Nanobody against a bacterial DUF4177 domain: what each mutation does at the interface

The target is a DUF4177 domain-containing protein from Bacteria, a small domain whose function I won't guess at. The binder is a nanobody (VHH), a single antibody domain that reaches its target mostly through three loops, CDR1, CDR2 and CDR3. Residue numbers below simply count along each chain as shown, so they won't match the usual antibody numbering schemes.

Target sequence: MTWEYTQLRFVPKGKSWTGEIEELWLDEKQLISRRHPQHDVTLVGLMNELGQQGWELITYAQPFTGYHGGCYTFKRQIK

Starting nanobody: QVQLVESGGGLVQPGRSLRLSCAASGYIVSGSHNAWYRQAPGKQRELVASINGDGSTDYADSVKGRFTISRDNGKNTVYLQMNSLKPEDTAVYYCNVGLGLYWGQGTQVTVSS

Modelled complex:
Amino acid sequence: MTWEYTQLRFVPKGKSWTGEIEELWLDEKQLISRRHPQHDVTLVGLMNELGQQGWELITYAQPFTGYHGGCYTFKRQIK
Amino acid sequence: QVQLVESGGGLVQPGRSLRLSCAASGYIVSGSHNAWYRQAPGKQRELVASINGDGSTDYADSVKGRFTISRDNGKNTVYLQMNSLKPEDTAVYYCNVGLGLYWGQGTQVTVSS
């Protein structure tokens, strides 16, 4: 039984996690930035897309207290 | 290991049709959000068409009535049927799945006399 992992790392726009995303990474690849914005994308929507592909959320972390953003780590069984 | 391979682009005369295909591997398109975007030289990338997991669709005003997004779940492929093409449709067209999680490399569509 073998696991693979992926991470969504984000910085919200403003102070709302249900609002727009200012910065987004999937693993090392940056998908959203101030130079390449994307509207109408929510964090929950992205997690649901990963869930449809078999990814299970296992943890959330911030590098330190008060950091504006966070990182979600997911696992999936390699078939 | 997600791969999106676009095909079907080319040079066509105004008024003609093209069908773009986006064959996905490593990502199941059924039940997921799929979209086509386009980017013309010197312009921002714009949404052209999207299809939700439930099959509902949405289109940019500039393409409504002319373009149709669809998917074939058995082939794990997303399509964009482009009818009545105009010079302003000239762009690189990109396939997107997962609300922006994965993008294809793009296929050029050129509409010119």

The site on the target combines three things. One face of a helix supplies G45, L46, E49, L50, Q52 and Q53. Neighbouring strands supply L8, L24, L26, K29, L31 and I32, mostly greasy side chains. A loop, P37 to V41, runs along the edge and is more polar. So there is an oily patch with an acid, E49, beside it and polar groups around the rim.

In the starting model, the nanobody's CDR1 sits over the helix. Y27 hydrogen-bonds to target E49 and lies against Q53, S32 also hydrogen-bonds to E49, and the backbones of I28 and H33 hydrogen-bond to Q53 and E49. CDR3 covers the oily part: L99 rests on G45 and E49, L101 on L26, L46 and L50, and Y102 on L26.

The structures here are computed models, and whether each change helps or hurts binding is likewise a computational prediction that no experiment has checked. Each round tries one or two mutations on the working design, meaning the best predicted so far.

The first round is Y27W, in CDR1. The tyrosine it replaces has the hydrogen bond to E49 and the contact with Q53. The affinity flag, as predicted, is up, so W27 goes into the working design. In the model W27 drops the hydrogen bond but lies against E49, L50 and Q53, and the backbone of L99 picks up a hydrogen bond to Q38. A likely reason is that the larger aromatic side chain covers more of the helix, including greasy L50.

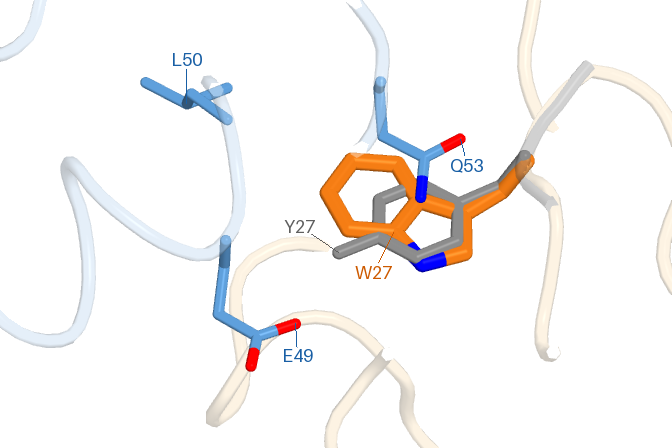
Close-up of Y27W, with the old side chain in gray, the new one in orange and target residues E49, L50 and Q53 in blue. These views use one predicted model apiece and draw its polar contacts as dashes; a bond that most other predictions lack is treated as absent in the text.

Next come I28F and H33W together, both in CDR1. Before the change, each residue's listed contact is made by its backbone: I28 to Q53, H33 to E49. Predicted outcome for the pair: loss of affinity. The working design stays as it was. Both backbone hydrogen bonds survive in the model, and neither new ring gains a listed contact, so the contacts don't explain the drop. It may be that the added bulk costs something without finding a surface to cover.

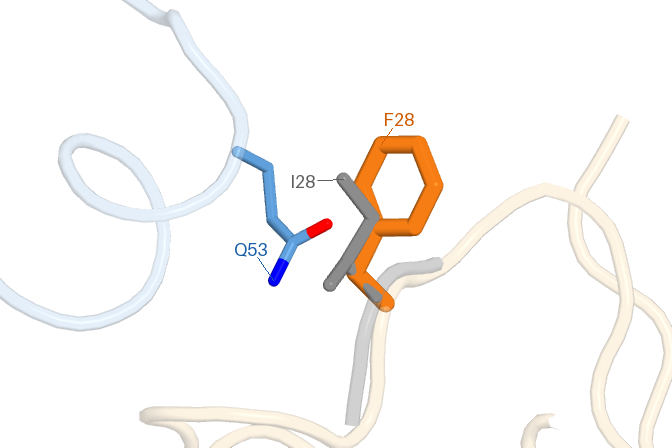
Close-up of I28F beside target residue Q53.

G98F is a CDR3 mutation. Glycine has no side chain to offer, and G98 only grazes L46 and E49 on the target. Given G98F, the binder will likely bind the target worse, so the glycine stays for now. That is surprising at first sight, because F98 lands on L31, L46, E49 and L50, just the sort of oily surface a phenylalanine should like. But the model also loses S32's hydrogen bond to E49, W27's contact with L50 and the L99 backbone hydrogen bond to Q38. One reading is that the ring suits the patch but disturbs its neighbours.

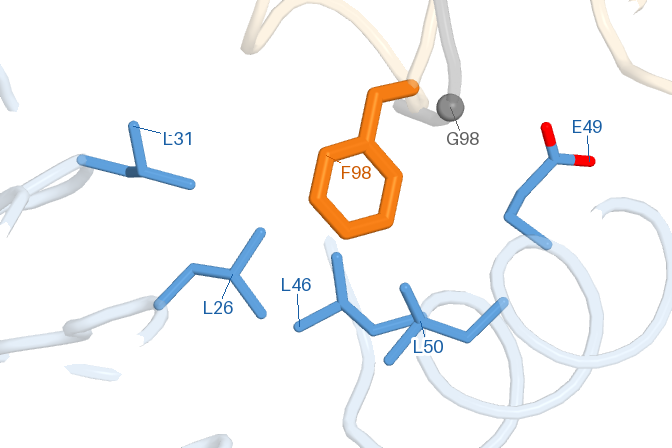
Close-up of G98F with target residues L26, L31, L46, E49 and L50.

S32G goes back to CDR1 and trims away the serine side chain that hydrogen-bonds to E49. The S32G variant's predicted affinity for the target decreases, and S32 is kept. G32 makes only a marginal contact with E49. The simplest inference is the loss of a polar partner for that acid, with nothing put in its place.

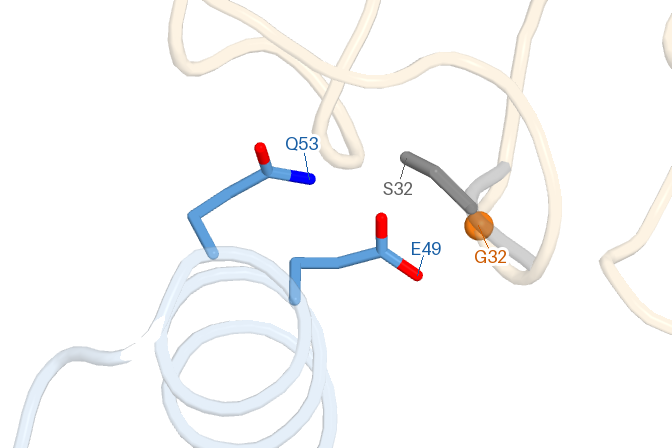
Close-up of S32G with target residues E49 and Q53.

Then H33Y and L99G are tried together. H33 contributes its backbone hydrogen bond to E49. L99 has a backbone hydrogen bond to Q38 and lies on G45 and E49. The predicted affinity flag is down, and by a large margin, so neither mutation is kept. The nanobody is modelled in a different pose, where Y33 has no lasting contact with the target and G99 is left with a backbone hydrogen bond to K29. Losing the greasy leucine side chain plausibly contributes, but the pair can't be pulled apart here.

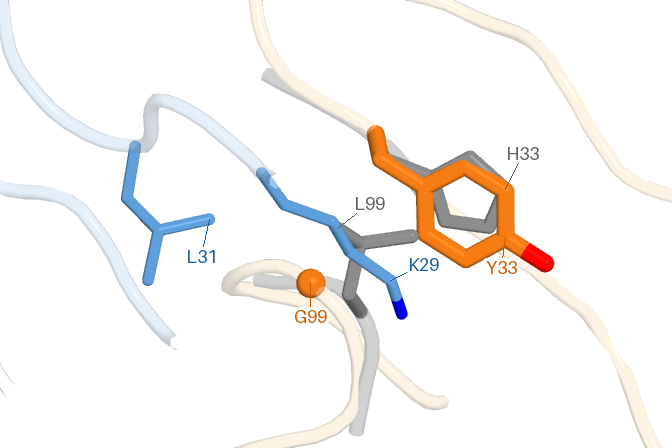
Close-up of L99G and H33Y, the old binder laid onto the new pose, with target residues K29 and L31.

L99G comes up again, this time with Y102R. L99 has the contacts just described, and Y102 rests on L26. Predicted outcome: a large loss of affinity, and the working design is unchanged. The model doesn't settle on a reliable placement for this variant, so there are no new contacts to read. As an inference, it removes one greasy side chain and puts a positive charge where an aromatic ring had been lying against a leucine, which is a poor trade on an oily surface.

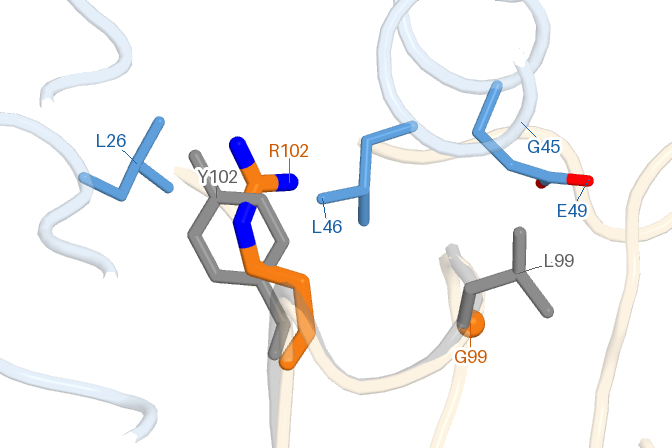
Close-up of L99G and Y102R, the variant laid onto the earlier design's pose, with target residues L26, G45, L46 and E49.

The next pair goes the other way and makes CDR3 bigger: L99W and L101F. L99 holds Q38 through its backbone and lies on G45 and E49, while L101 covers L26, L46 and L50. A binder given both will likely bind the target worse, so both leucines stay. Yet the contact list looks richer. W99 reaches D40, V41, L46 and E49, and F101 touches L8, L26, L31, L46, E49 and L50, with a backbone hydrogen bond to K29. Against that, the Q38 hydrogen bond is gone and W27 comes off L50. The contacts don't settle it, though two large rings side by side may simply be crowded.

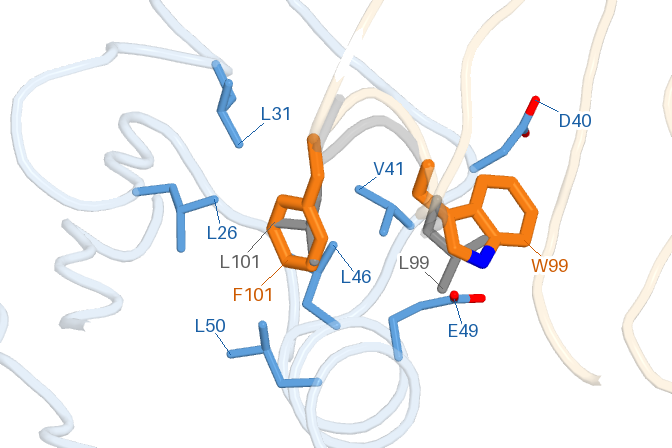
Close-up of L101F and L99W with target residues L26, L31, D40, V41, L46, E49 and L50.

S32I and H33F make two neighbouring CDR1 positions greasy at once. S32 hydrogen-bonds to E49 through its side chain, and H33 does so through its backbone. The predicted affinity of this variant falls far below that of the working design, which carries on without it. No trustworthy placement comes out of the model, so the new contacts are unknown. A fair guess is that two greasy side chains sit badly next to a charged glutamate.

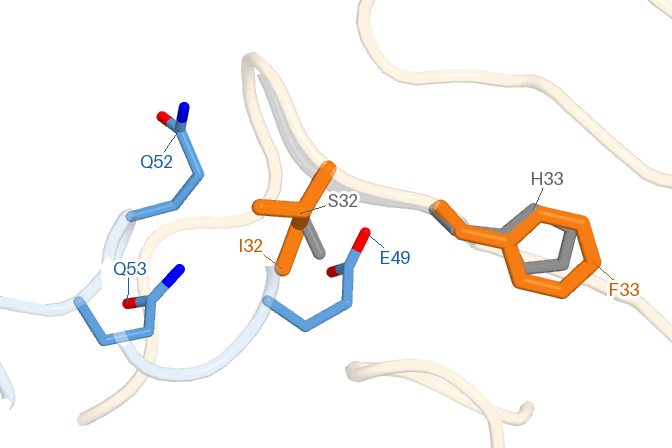
Close-up of S32I and H33F, the variant laid onto the earlier design's pose, with target residues E49, Q52 and Q53.

Now two mutations already seen singly are combined: S32G and G98F. As before, S32 has its hydrogen bond to E49 and G98 barely meets L46 and E49. The affinity flag is predicted to be up, and both mutations join the working design. The binder shifts a little on the target. F98 covers L26, L31, L46, E49 and L50, G32 still does very little, W27 now hydrogen-bonds to E49, I28 touches Q52, and the N52 side chain hydrogen-bonds to the backbone of D40. W27 gives up L50, and L99 gives up G45 and its Q38 hydrogen bond. Each change alone was predicted to hurt, so the gain belongs to the pair. Perhaps the small glycine gives the loops room to settle around the phenylalanine.

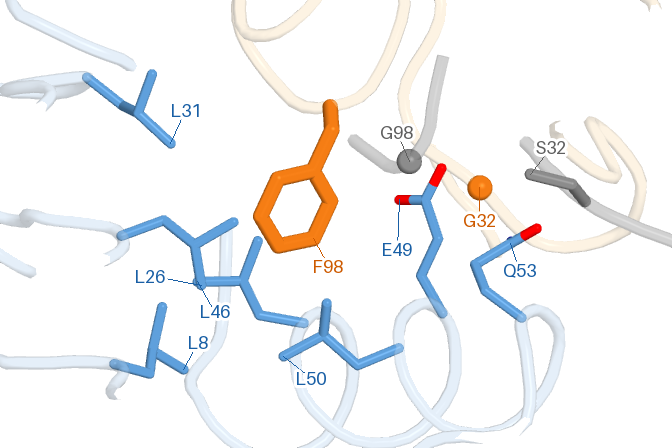
Close-up of G98F and S32G with target residues L8, L26, L31, L46, E49, L50 and Q53.

N52K and F98I come next, in CDR2 and CDR3. N52 is the side chain holding the D40 backbone, and F98 is the one spread over the oily patch. Predicted outcome: loss of affinity, and a big one. Both old residues stay. The model gives no dependable placement, so the contacts can't say which mutation does the damage. Isoleucine is greasy but not aromatic and smaller than phenylalanine, so it probably covers less of the patch.

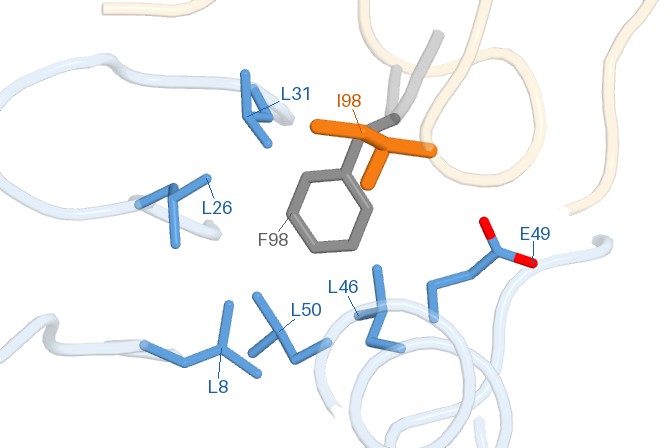
Close-up of F98I with target residues L8, L26, L31, L46, E49 and L50.

N52K returns, now with I28N. I28 touches Q52 with its side chain and holds Q53 with its backbone, while N52 still has D40. With these two mutations the binder will likely bind the target much worse, and they are dropped. N28 keeps the backbone hydrogen bond but not the Q52 contact, and K52 finds no stable partner. The pose also shifts, and W27 loses its contacts with E49. The lysine's charge evidently doesn't replace what the asparagine was doing, though I28N may share the blame.

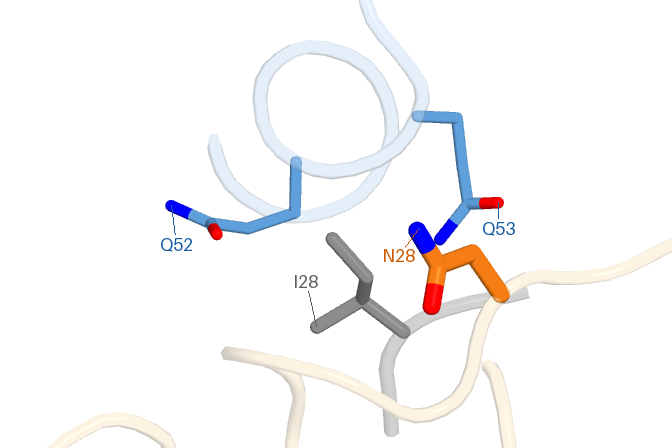
Close-up of I28N with target residues Q52 and Q53.

S30T and L99P follow. S30 only brushes Q52. L99, in the shifted pose, rests on I32, Q38, V41 and L46. The variant's predicted affinity for the target decreases sharply, so the working design keeps S30 and L99. T30 behaves much like the serine, and P99 still touches Q38, V41 and L46, losing only I32. H33 and L101 even gain contacts, with V41 and L31. The contact list therefore doesn't account for so large a drop. Proline's rigid backbone is one possible cause.

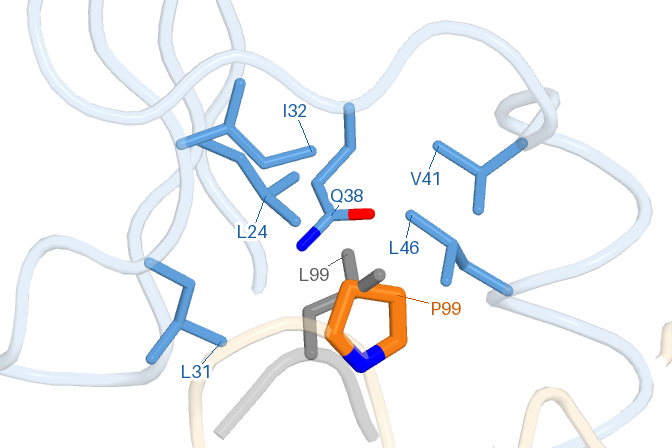
Close-up of L99P with target residues L24, L31, I32, Q38, V41 and L46.

D58W is in CDR2, at a position with no lasting contact with the target. The predicted affinity flag is flat, and D58 stays. W58 does lie on H39, and there are small gains nearby: N52 hydrogen-bonds to the H39 backbone and touches D40, and L99 reaches L31. Contacts at this edge, it seems, add little, perhaps because the loop there is polar and offers a large ring less to cover.

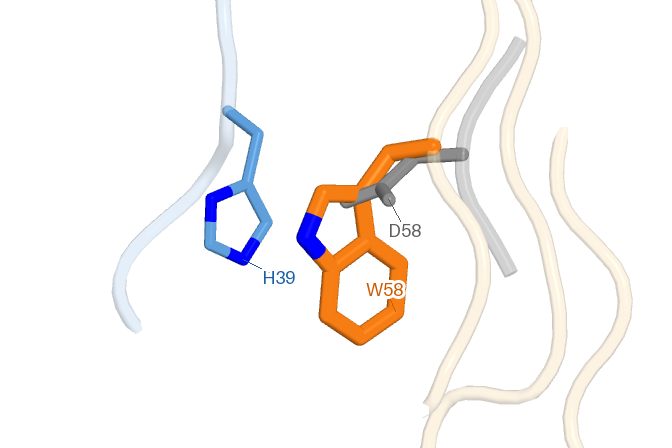
Close-up of D58W beside target residue H39.

W27S tests the tryptophan gained in the first round, which now hydrogen-bonds to E49 and lies against E49 and Q53. Predicted outcome: a large loss of affinity. W27 stays. The model can't place the variant with any certainty, so there are no new contacts to compare. As this is a single mutation, the loss can be tied to position 27. Serine is polar but small, and probably can't cover the helix as the big aromatic does.

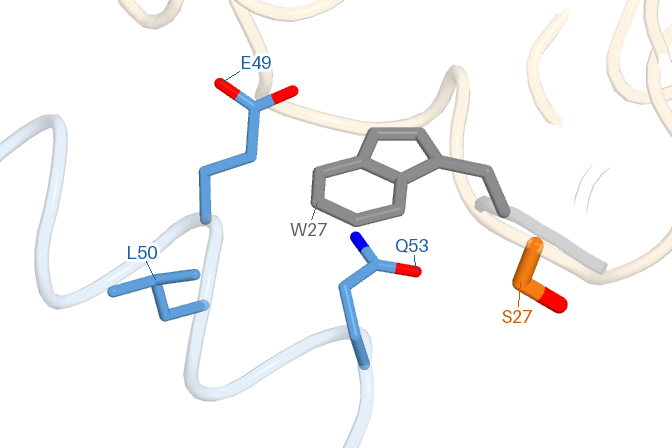
Close-up of W27S, the variant laid onto the earlier design's pose, with target residues E49, L50 and Q53.

I28K changes a greasy CDR1 side chain to a long, charged one. I28 touches Q52, and its backbone holds Q53. With I28K, the binder will likely bind the target no differently, and the isoleucine is retained. K28 makes the same two contacts. That fits a position where the backbone does much of the work and the side chain meets only a polar glutamine.

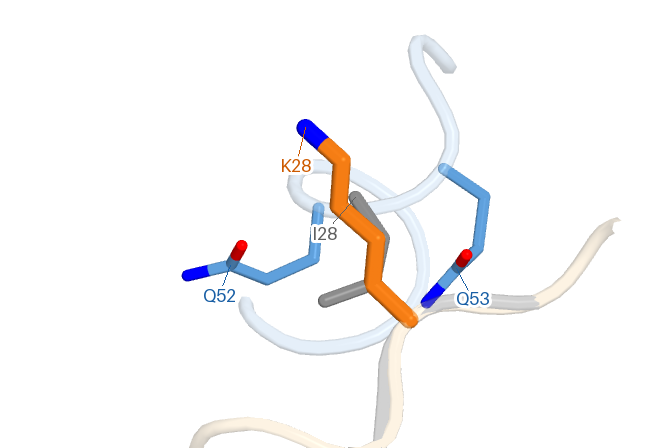
Close-up of I28K with target residues Q52 and Q53.

W27Y and F98P are made together. W27 has its hydrogen bond and contacts on E49 and Q53, and F98 covers L26, L31, L46, E49 and L50. This variant's predicted affinity decreases by a wide margin, so both aromatics stay. No believable placement emerges. Proline has no aromatic ring to spread over the leucines, which is a plausible part of the loss, but going back to tyrosine may add to it.

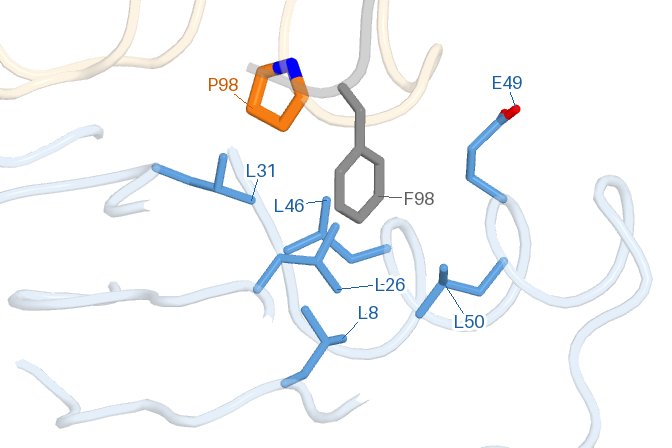
Close-up of F98P with target residues L8, L26, L31, L46, E49 and L50.

S50R and D54G are both in CDR2, where neither S50 nor D54 has a lasting contact with the target. The affinity flag is predicted up, and both mutations enter the working design. R50 hydrogen-bonds to Q38, G54 still touches nothing, and H33 now lies on V41, G45 and L46. Arginine is long and polar, so a glutamine on the rim is a natural partner. D54G was never tried separately, so its share is unknown.

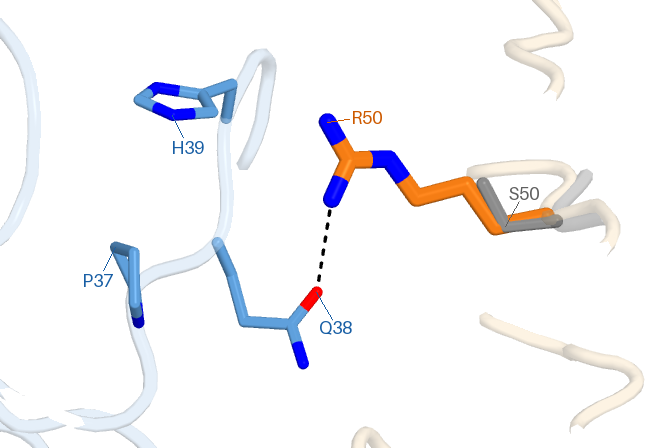
Close-up of S50R with target residues P37, Q38 and H39.

F98L asks whether any greasy side chain will do at 98. F98 by now touches L8, L26, L31, L46, E49 and L50. Predicted outcome: loss of affinity, and the phenylalanine stays. L98 keeps only L31 and E49, and L99 comes off L46. Leucine is greasy too, but smaller and not aromatic, so it likely leaves part of the patch uncovered.

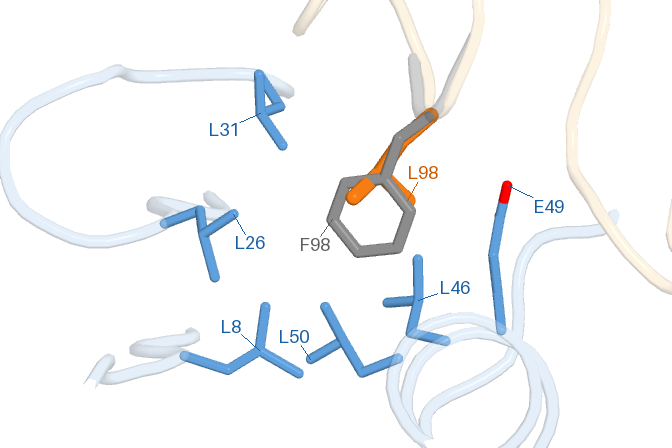
Close-up of F98L with target residues L8, L26, L31, L46, E49 and L50.

G32T and N52R are the next pair. G32 barely meets E49, and N52 hydrogen-bonds to the D40 backbone. Given both, the binder will likely bind the target far worse, so neither is carried forward. On paper R52 looks attractive, since it forms a salt bridge with D40, and T32 lies on E49. But W27 loses both its hydrogen bond to E49 and its contact there, and H33 comes off G45. The new charge pairing doesn't appear to make up for that disruption, and the pair doesn't reveal which change causes it.

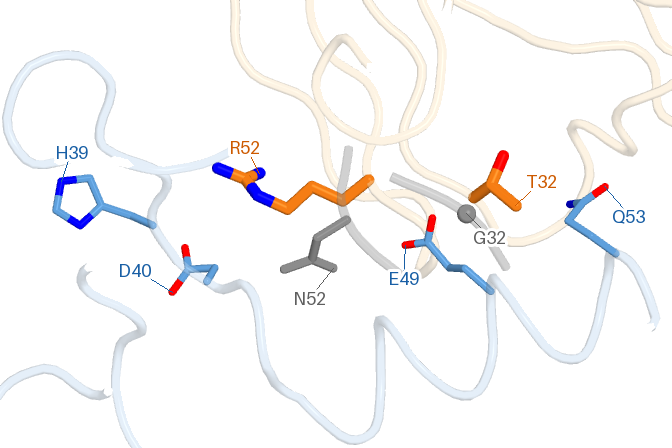
Close-up of N52R and G32T with target residues H39, D40, E49 and Q53.

That completes the run. The best predicted design is the one formed when S50R and D54G joined Y27W, S32G and G98F. It is predicted to bind far better than the starting nanobody, and its modelled interface is a confident one.

Final nanobody: QVQLVESGGGLVQPGRSLRLSCAASGWIVSGGHNAWYRQAPGKQRELVARINGGGSTDYADSVKGRFTISRDNGKNTVYLQMNSLKPEDTAVYYCNVFLGLYWGQGTQVTVSS

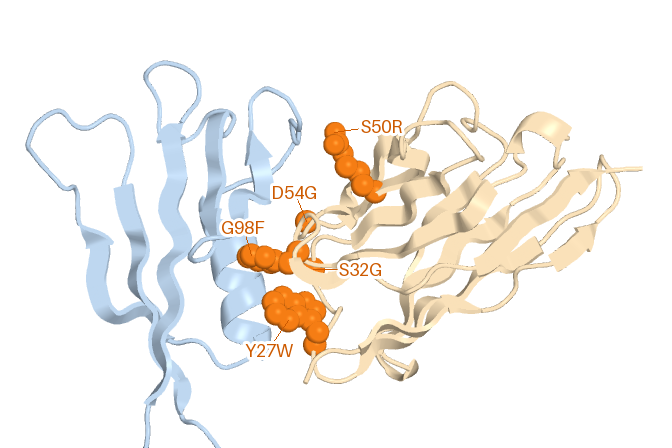
The whole final complex, with the target in pale blue, the binder in pale orange and the side chains that differ from the start as orange spheres.

So what does this target want, as far as the predictions go? They favor a large aromatic at each of two positions. At 27, tryptophan is preferred to tyrosine and strongly preferred to serine, lying along the helix at E49 and Q53. At 98, phenylalanine covers the leucines (L8, L26, L31, L46 and L50), and leucine is a weaker stand-in. Isoleucine and proline also did badly there, but each came with a second mutation. The phenylalanine helped only alongside glycine at 32, so treat 32 and 98 as a unit and keep 32 small once F98 is in place.

Leucine looks right at 99, where it meets I32, Q38, V41 and L46. Glycine, proline and tryptophan all went with predicted losses, though always in pairs. L101, over L26 and K29, is also best left alone on the thinner evidence of one paired trial. H33 is worth keeping too: its tryptophan, tyrosine and phenylalanine replacements all came in losing pairs.

On the polar rim, the predictions favor modest side chains that can hydrogen-bond. N52 holds the D40 backbone, and every lysine or arginine tried there came with a large predicted loss, again never alone. Arginine at 50, reaching Q38, belongs to a gain it shares with D54G. Position 28 tolerates lysine, and 58 tolerates tryptophan, with no predicted benefit from either.

What to avoid is shrinking the aromatics, stripping the leucine from 99, or adding charge at 52 just because D40 is nearby. And don't judge a mutation by its contact count alone: several variants here gained contacts and were still predicted to bind worse, often while neighbouring residues lost theirs.